# Interface edits in a nanobody designed against ribosomal protein S6

The starting design is a 122-residue nanobody (VHH) that the predictions cannot place on its target with any confidence. That target is 30S ribosomal protein S6 from Anthocerotibacteraceae. All structures and binding effects here are computed estimates that would need testing by experiment.

Target sequence: MNLQVLMRRYEAMYILRPTLTEEELEQSVNLFEQTLRSQGVEDLATERRGKRRLAYEIQKNKEGIYIQMTYSATGPINAELERMLRLNESVLRHSIFREGDE

Starting design: QVQLQESGGGSVQAGGSLKLSCAASGRTFSLLTVGWFRQAPGQDREFVATISKGGRTNYADSVKGRFTISRDNAKNTGYLQMNSLKPEDTAVYYCAARRGFASRDPDFYDYWGQGTQVTVSS

Modelled complex:
């Protein structure tokens, strides 16, 4: 099936607690990636942007680990990812951007 | 790393114009979204305008129709043309850039300039 009609590019940025071990970080990223794959997204790519100082302290953290995921999908498929990012105690902040939105 | 340097700020009478420049060095500028933000004393940094790597623009309602953001990838430079300036436009203007889609949220911009002062007198 060709799903490129109505396909949109998305970017999910999320900030993880800086105290995660490498194993915990990998497990968290893998979980979020699997969530998107279960929704049938295409061209999923993940970039670890590294530990950076936050503009404002969040939950007593002055740093965070920034993760970017980009992907293509049809329709409003981000609800489950949004819920998981919101509820995960390791996620300090997140945002999902759509190509063309501002 | 990308380093950003703003220029073109200054003082102008209400109704006047200024053109700000944002010179980038380092990584390939053509891959970045460029944003302009401003901050008046005692206030949070406010979104002004963005231009995506593909050239799509967006503006805060308060500047729409008066400001024009543009980019010249060959010169690694972004621009903000500011026309019909008002006293409430007085602020320090910051150029910012990110790898990713355009965003109005300053927390997701990776690179920042030092800022340039714009003062509009009535």
């Amino acid at each position: 099936m060709n799903l490129q009609v109505l396909m949109r590019r998305y970017e999910a940025m999320y900030i993880l607690r800086p105290t995660l071990t490498e194993e915990e970080l990998e497990q968290s990223v893998n979980l979020f990636e699997q969530t998107l794959r279960s929704q049938g997204v295409e061209d999923l790519a993940t970039e670890r942007r590294g530990k950076r100082r936050l503009a404002y302290e969040i939950q007593k953290n002055k740093e965070g680990i920034y993760i970017q995921m980009t992907y293509s999908a049809t329709g409003p498929i981000n609800a489950e990812l949004e819920r998981m990012l919101r509820l995960n105690e390791s996620v300090l902040r997140h945002s999902i951007f759509r190509e063309g939105d501002e | 790393q990308v380093q950003l340097q703003e220029s073109g700020g200054g003082s102008v009478q209400a109704g006047g114009s200024l053109k700000l420049s944002c010179a980038a060095s380092g990584r390939t500028f053509s891959l970045l979204t460029v944003g302009w933000f401003r901050q008046a004393p005692g206030q949070d940094r406010e979104f002004v305008a963005t231009i995506s790597k593909g050239g799509r623009t967006n503006y805060a309602d308060s500047v729409k129709g008066r400001f024009t953001i543009s980019r010249d990838n060959a010169k690694n430079t972004g621009y903000l043309q500011m026309n019909s300036l008002k006293p409430e436009d007085t602020a320090v203007y910051y150029c910012a850039a990110r790898r990713g889609f355009a965003s109005r949220d300053p927390d997701f911009y990776d690179y920042w300039g030092q800022g340039t002062q714009v003062t509009v007198s009535s």

Residues are numbered sequentially along each chain, not by an antibody scheme. Each mutant is built from and compared with the incumbent, the best design up to that point.

## 1. F108M

With F108M in CDR3, predicted interaction with the target is essentially unaffected. Neither the aromatic ring nor the flexible methionine yields a reliable pose, so there are no contacts to compare. The starting design stays.

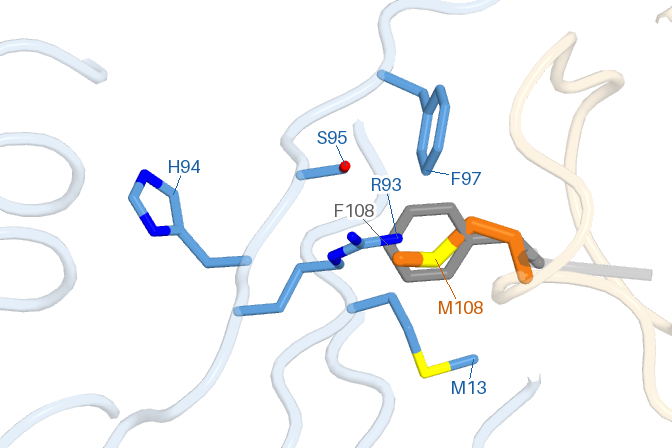
F108M near target M13, R93, H94, S95 and F97, with the old side chain gray, the new one orange and target residues blue. In every panel, a dashed line is a polar contact in that particular model; the text goes by what most predictions agree on, which may be fewer bonds.

## 2. G100K

Predicted affinity after G100K, also in CDR3, stands below that of the incumbent. The pose remains uncertain, so contacts cannot explain the decline, although replacing glycine adds bulk and restricts the backbone. The edit is dropped.

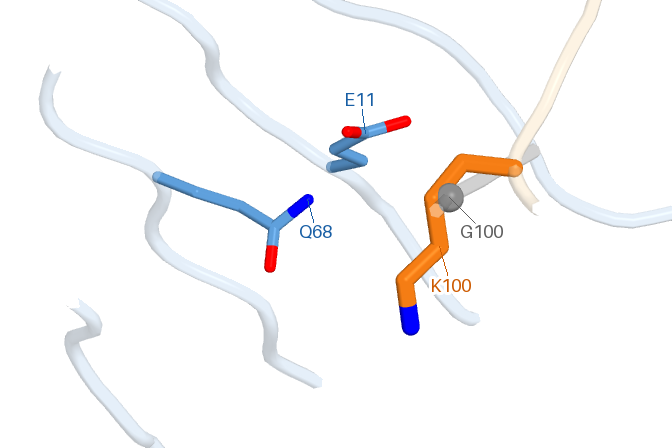
G100K with target E11 and Q68.

## 3. G100I and F108H

With G100I and F108H together in CDR3, engagement with the target is predicted to fade. No dependable pose emerges, and the loss cannot be assigned to either the branched isoleucine or the more polar histidine. Neither is kept.

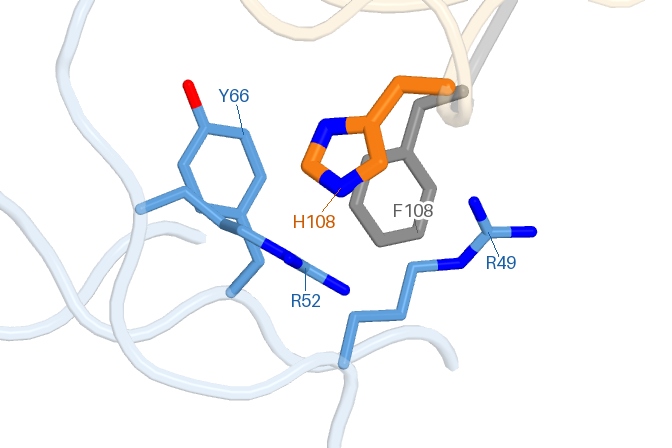
F108H with target R49, R52 and Y66, the old binder laid onto the new pose.

## 4. R99K

In the CDR3 mutant R99K, modelled recognition of the target is about the same. Contacts can now be resolved: K99 forms a salt bridge with target E47, and its backbone hydrogen-bonds to target R49 and Q68. Keeping the positive charge suits the glutamate, but without a clear gain R99 stays.

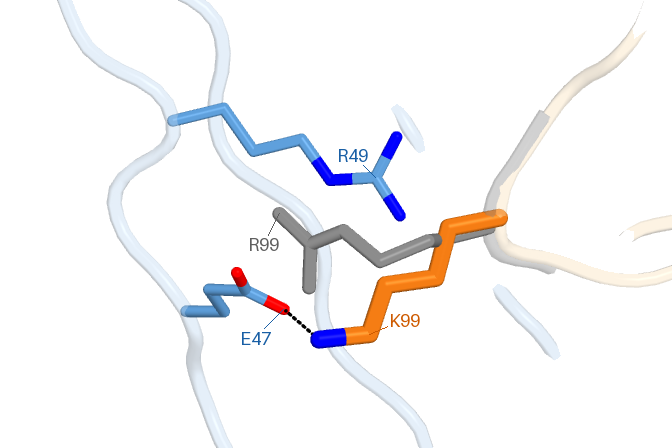
R99K with target E47 and R49.

## 5. D110I

D110I in CDR3 leaves the binder neither more nor less potent in the prediction. The aspartate had no reliable placement, whereas I110 rests against target R49 and R52. It can touch these arginines but cannot pair with their charges, and it is not adopted.

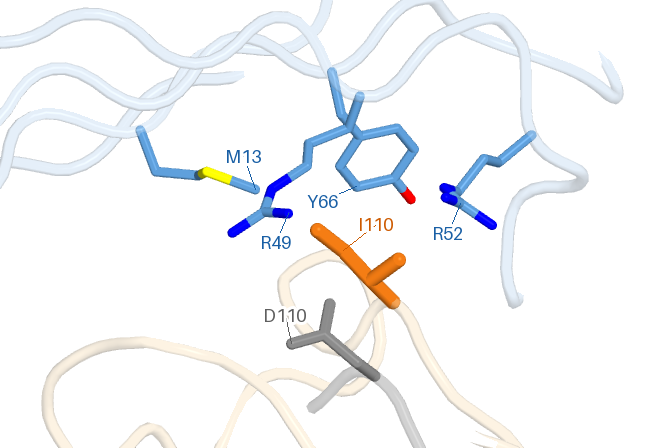
D110I with target M13, R49, R52 and Y66.

## 6. D107F

When D107F is introduced into CDR3, predicted binding improves. In place of an uncertain pose, F107 nestles among target I15, L54, A55, Y56, I58 and R93, with its backbone hydrogen-bonded to target Y66. This largely hydrophobic patch plausibly anchors a ring better than a carboxylate. The mutant becomes the incumbent.

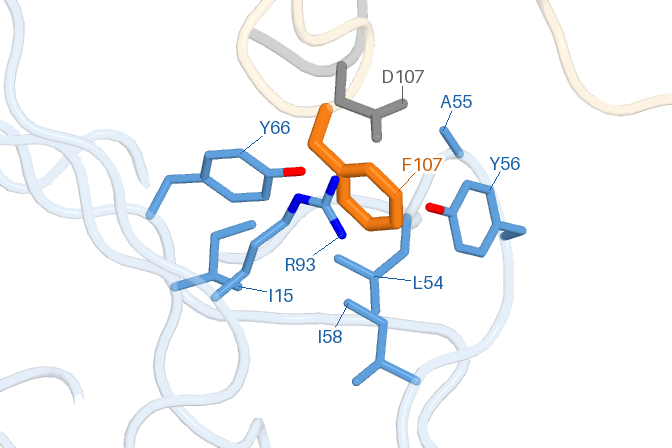
D107F with target I15, L54, A55, Y56, I58, Y66 and R93.

## 7. A102W

With A102W in CDR3, the modelled interaction is disfavored. The alanine only grazes target F97, D101 and E102. Tryptophan lies against the two acidic residues and hydrogen-bonds to the backbone of D101. The added contacts do not explain the loss, though a large ring may be poorly suited to this charged tail. A102 is retained.

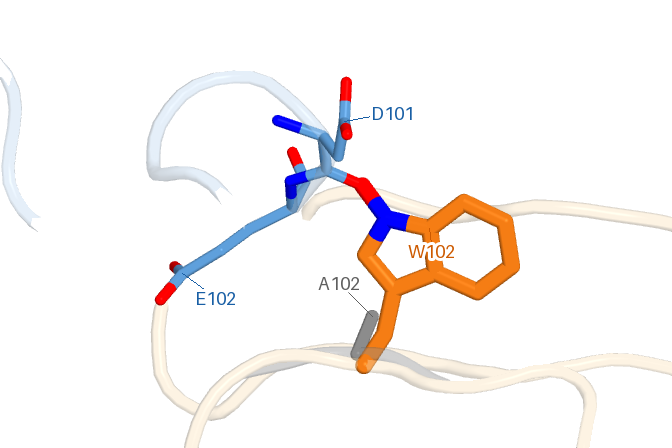
A102W with target D101 and E102.

## 8. P106L

Predicted affinity after P106L in CDR3 stands far above that of the incumbent. Proline makes no lasting target contact, whereas leucine sits against target Y56. The backbone of binder framework residue R45 also gains a hydrogen bond to that tyrosine. Leucine probably extends the hydrophobic contact around F107, and removing proline may let the loop settle. The edit is carried forward.

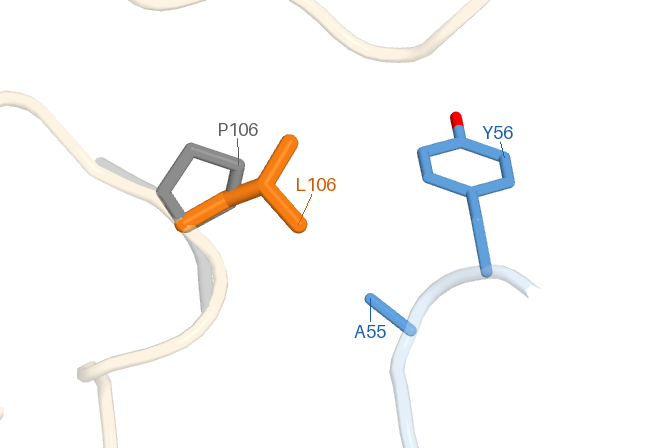
P106L with target A55 and Y56.

## 9. F107D

With F107D, which restores the original aspartate, engagement is predicted to fade sharply. D107 keeps the backbone hydrogen bond to target Y66, adds a hydrogen bond to the backbone of target A55 and forms a salt bridge with target R93. However, packing against target I15, L54, A55, Y56 and I58 disappears, and binder D44 loses contact with Y56. The polar bonds apparently cannot replace that nonpolar contact, so F107 stays.

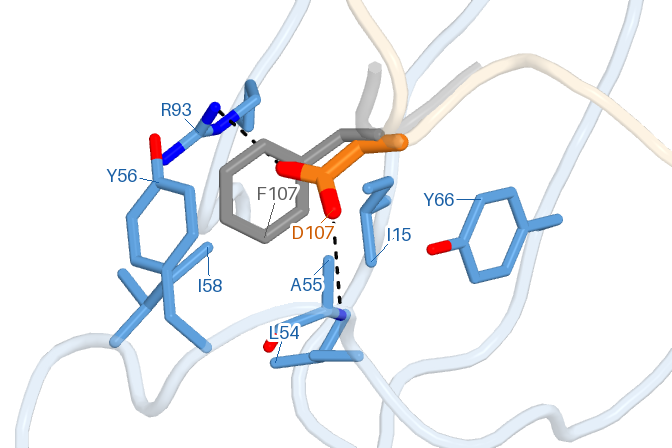
F107D with target I15, L54, A55, Y56, I58, Y66 and R93.

## 10. F101Y

In the CDR3 mutant F101Y, predicted recognition is poorer. Both rings lie against target R9, Y10, E11, F97, R98 and E99, and both residues hydrogen-bond to E11 through their backbone. These unchanged contacts offer no explanation, although the added hydroxyl may cost desolvation without finding a partner. F101 is kept.

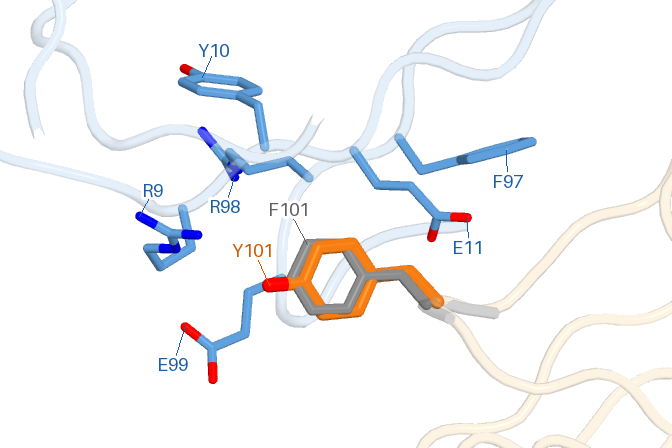
F101Y with target R9, Y10, E11, F97, R98 and E99.

## 11. T57H

T57H in CDR2 leaves predicted potency about where it was. Threonine and histidine each merely brush target E102, consistent with a peripheral position. Binder R99 loses its backbone hydrogen bond to target Q68 at no evident cost. The incumbent is unchanged.

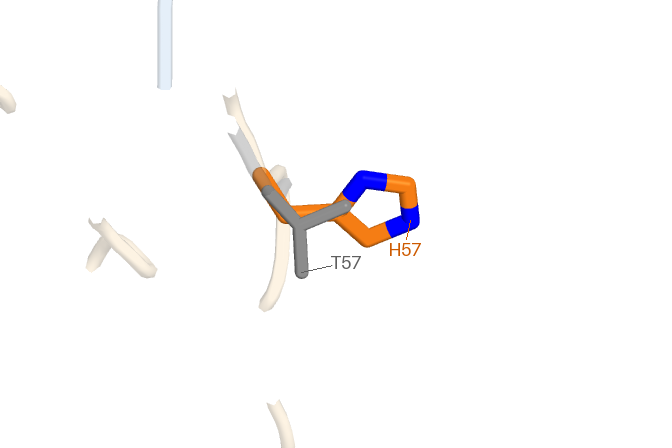
T57H, with no target residue close enough to be drawn.

## 12. T57P and S103A

When T57P in CDR2 and S103A in CDR3 are introduced together, predicted binding improves. P57 gives up the threonine's faint contact with target E102, while A103 touches target F97 as serine did. Proline may stiffen CDR2, and alanine may suit an aromatic neighbor better, but the contacts do not account for the gain and neither edit is isolated. Both are carried forward.

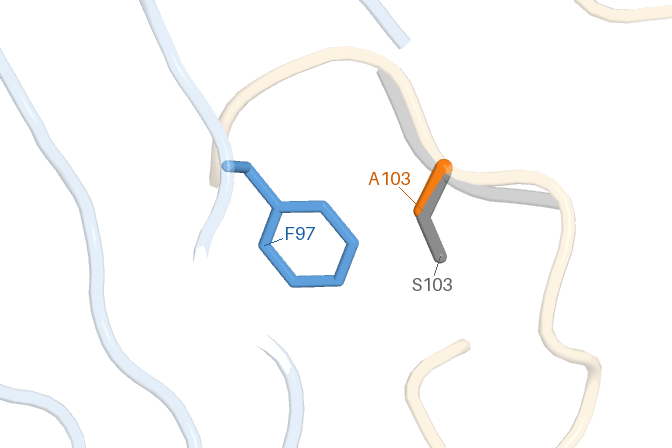
S103A with target F97.

## 13. F101N

With F101N, the computed interaction is disfavored. Asparagine keeps the backbone hydrogen bond to target E11 and adds one from its side chain. It still touches target F97, but the ring's wider packing across target R9, Y10, E11, R98 and E99 is lost. Taken with F101Y, this suggests a preference for a broad, wholly nonpolar side chain. The edit is discarded.

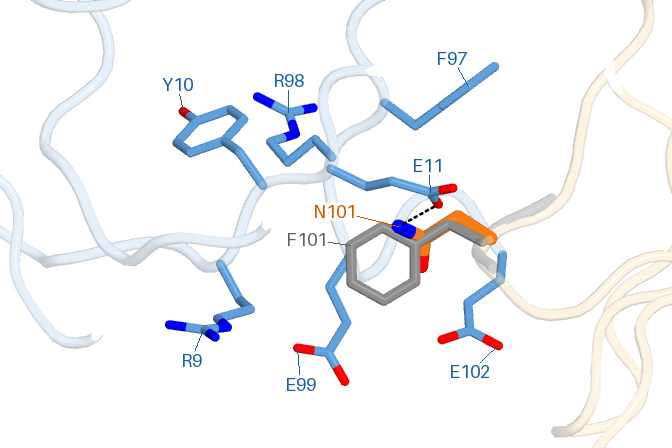
F101N with target R9, Y10, E11, F97, R98, E99 and E102.

## 14. F108L

Predicted affinity after F108L stands far below that of the incumbent. F108 spans target M13, I15, Y66, R93, H94, S95 and F97, mostly on the strands, while leucine reaches only M13 and F97. Hydrophobicity alone seems insufficient without the ring's breadth. F108M was probably neutral because that earlier design had no settled interface to lose. F108 stays.

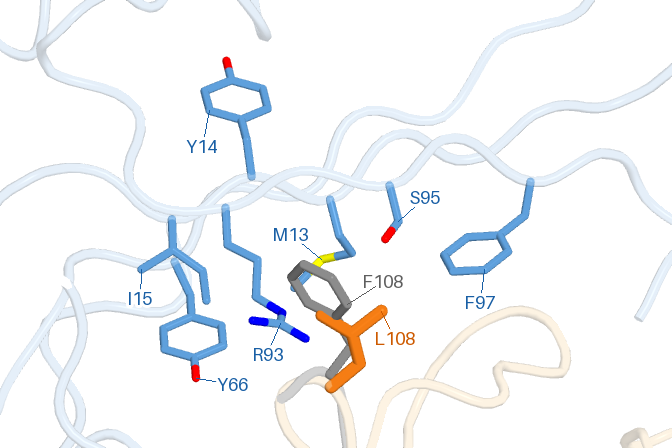
F108L with target M13, Y14, I15, Y66, R93, S95 and F97.

## 15. G100R

With G100R, engagement is expected to weaken greatly. Binder G100 only skims target E11 and Q68, and arginine presses against both. Neighboring binder R99 loses its salt bridge with target E47 and its backbone hydrogen bond to target R49, although it also escapes R49's like charge. A large side chain likely displaces this part of the loop, consistent with the declines in the earlier lysine and isoleucine mutants. Glycine is retained.

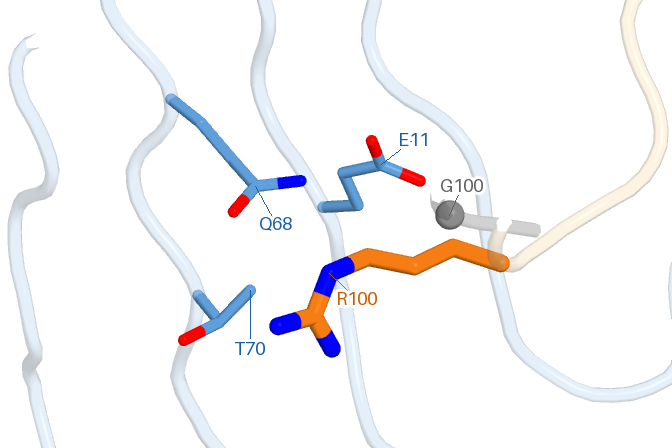
G100R with target E11, Q68 and T70.

## 16. N58G

In the CDR2 mutant N58G, predicted recognition is better. Position 58 has only marginal contact with target E102 before and after, but binder R104 gains a hydrogen bond to the backbone of E102. The benefit may therefore be indirect, with glycine making room for CDR3 or the target's tail to adjust. This mutant becomes the incumbent.

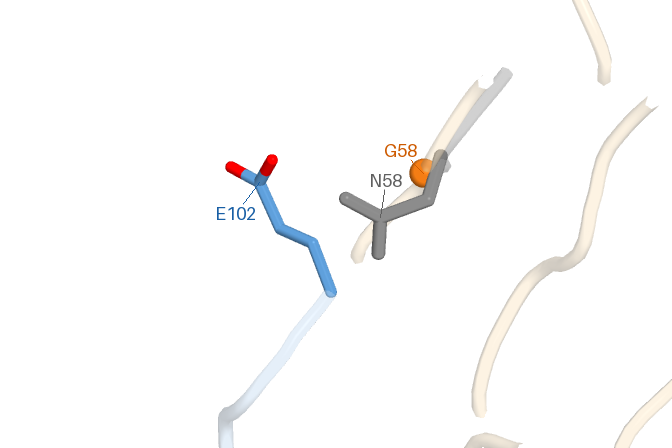
N58G with target E102.

## 17. F108K

F108K renders the binder far less potent in the prediction. Lysine still touches target M13 and F97, hydrogen-bonds to target S95 and forms a salt bridge with target E102, but it leaves target I15, Y66, R93 and H94. Binder R104 gains packing against E102. Meanwhile, binder R45 loses its bond to target Y56, and binder R56 loses its contacts with target G100 and E102. As with leucine, losing the ring's coverage is the likely cause, and F108 is kept.

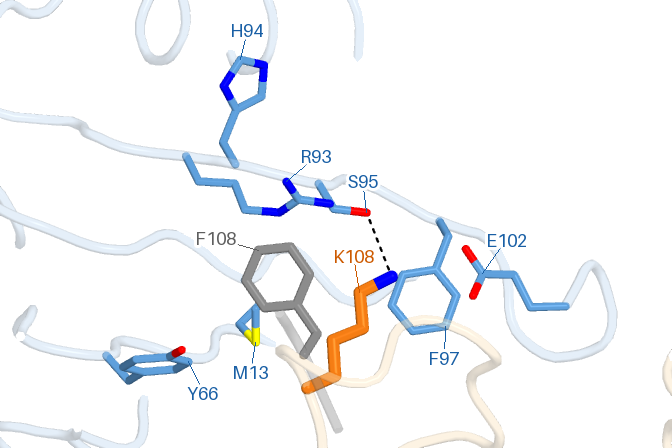
F108K with target M13, Y66, R93, H94, S95, F97 and E102.

## The final design and what the target favors

The best design is the incumbent from mutant 16, carrying T57P, N58G, S103A, P106L and D107F. It has a confidently modelled interface and is predicted to bind far better than the start.

Final design: QVQLQESGGGSVQAGGSLKLSCAASGRTFSLLTVGWFRQAPGQDREFVATISKGGRPGYADSVKGRFTISRDNAKNTGYLQMNSLKPEDTAVYYCAARRGFAARDLFFYDYWGQGTQVTVSS

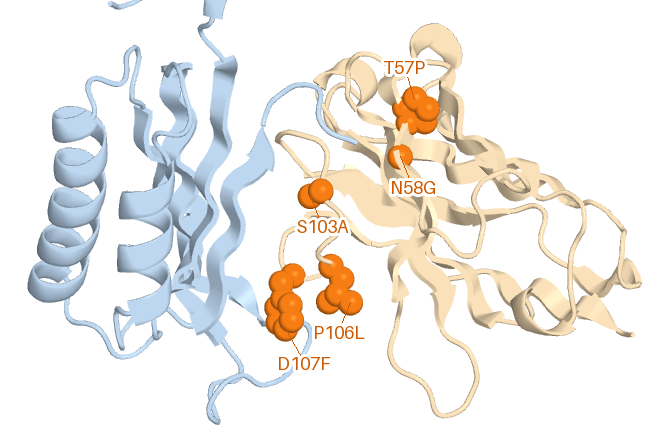
The final complex, with the target pale blue, the binder pale orange and side chains that differ from the start as orange spheres.

The predictions favor a hydrophobic CDR3 core. Binder F107 occupies the patch formed by target I15 and the L54–I58 loop, with L106 alongside at target Y56. Binder F108 covers the strand surface around target M13, Y66 and F97, and binder F101 lies between target R9–E11 and F97–E99. Phenylalanine is the preferred residue among those tried at all three aromatic positions.

Complementary charges surround this core. Binder R98 pairs with target E11, binder R99 with target E47, binder D105 with target R93, and binder D110 with target R49 and R52. Their individual importance is less certain, since positions 99 and 110 were edited only in the starting design, to little effect, and 98 and 105 not at all.

Elsewhere, the predictions favor small residues in the binder: glycine at 58 and 100, alanine at 102, and alanine at 103 in combination with P57. They disfavor bulk at 100 or 102, a hydroxyl on the ring at 101, and any exchange of a core phenylalanine's broad packing for a smaller contact, even one that brings a new hydrogen bond or salt bridge.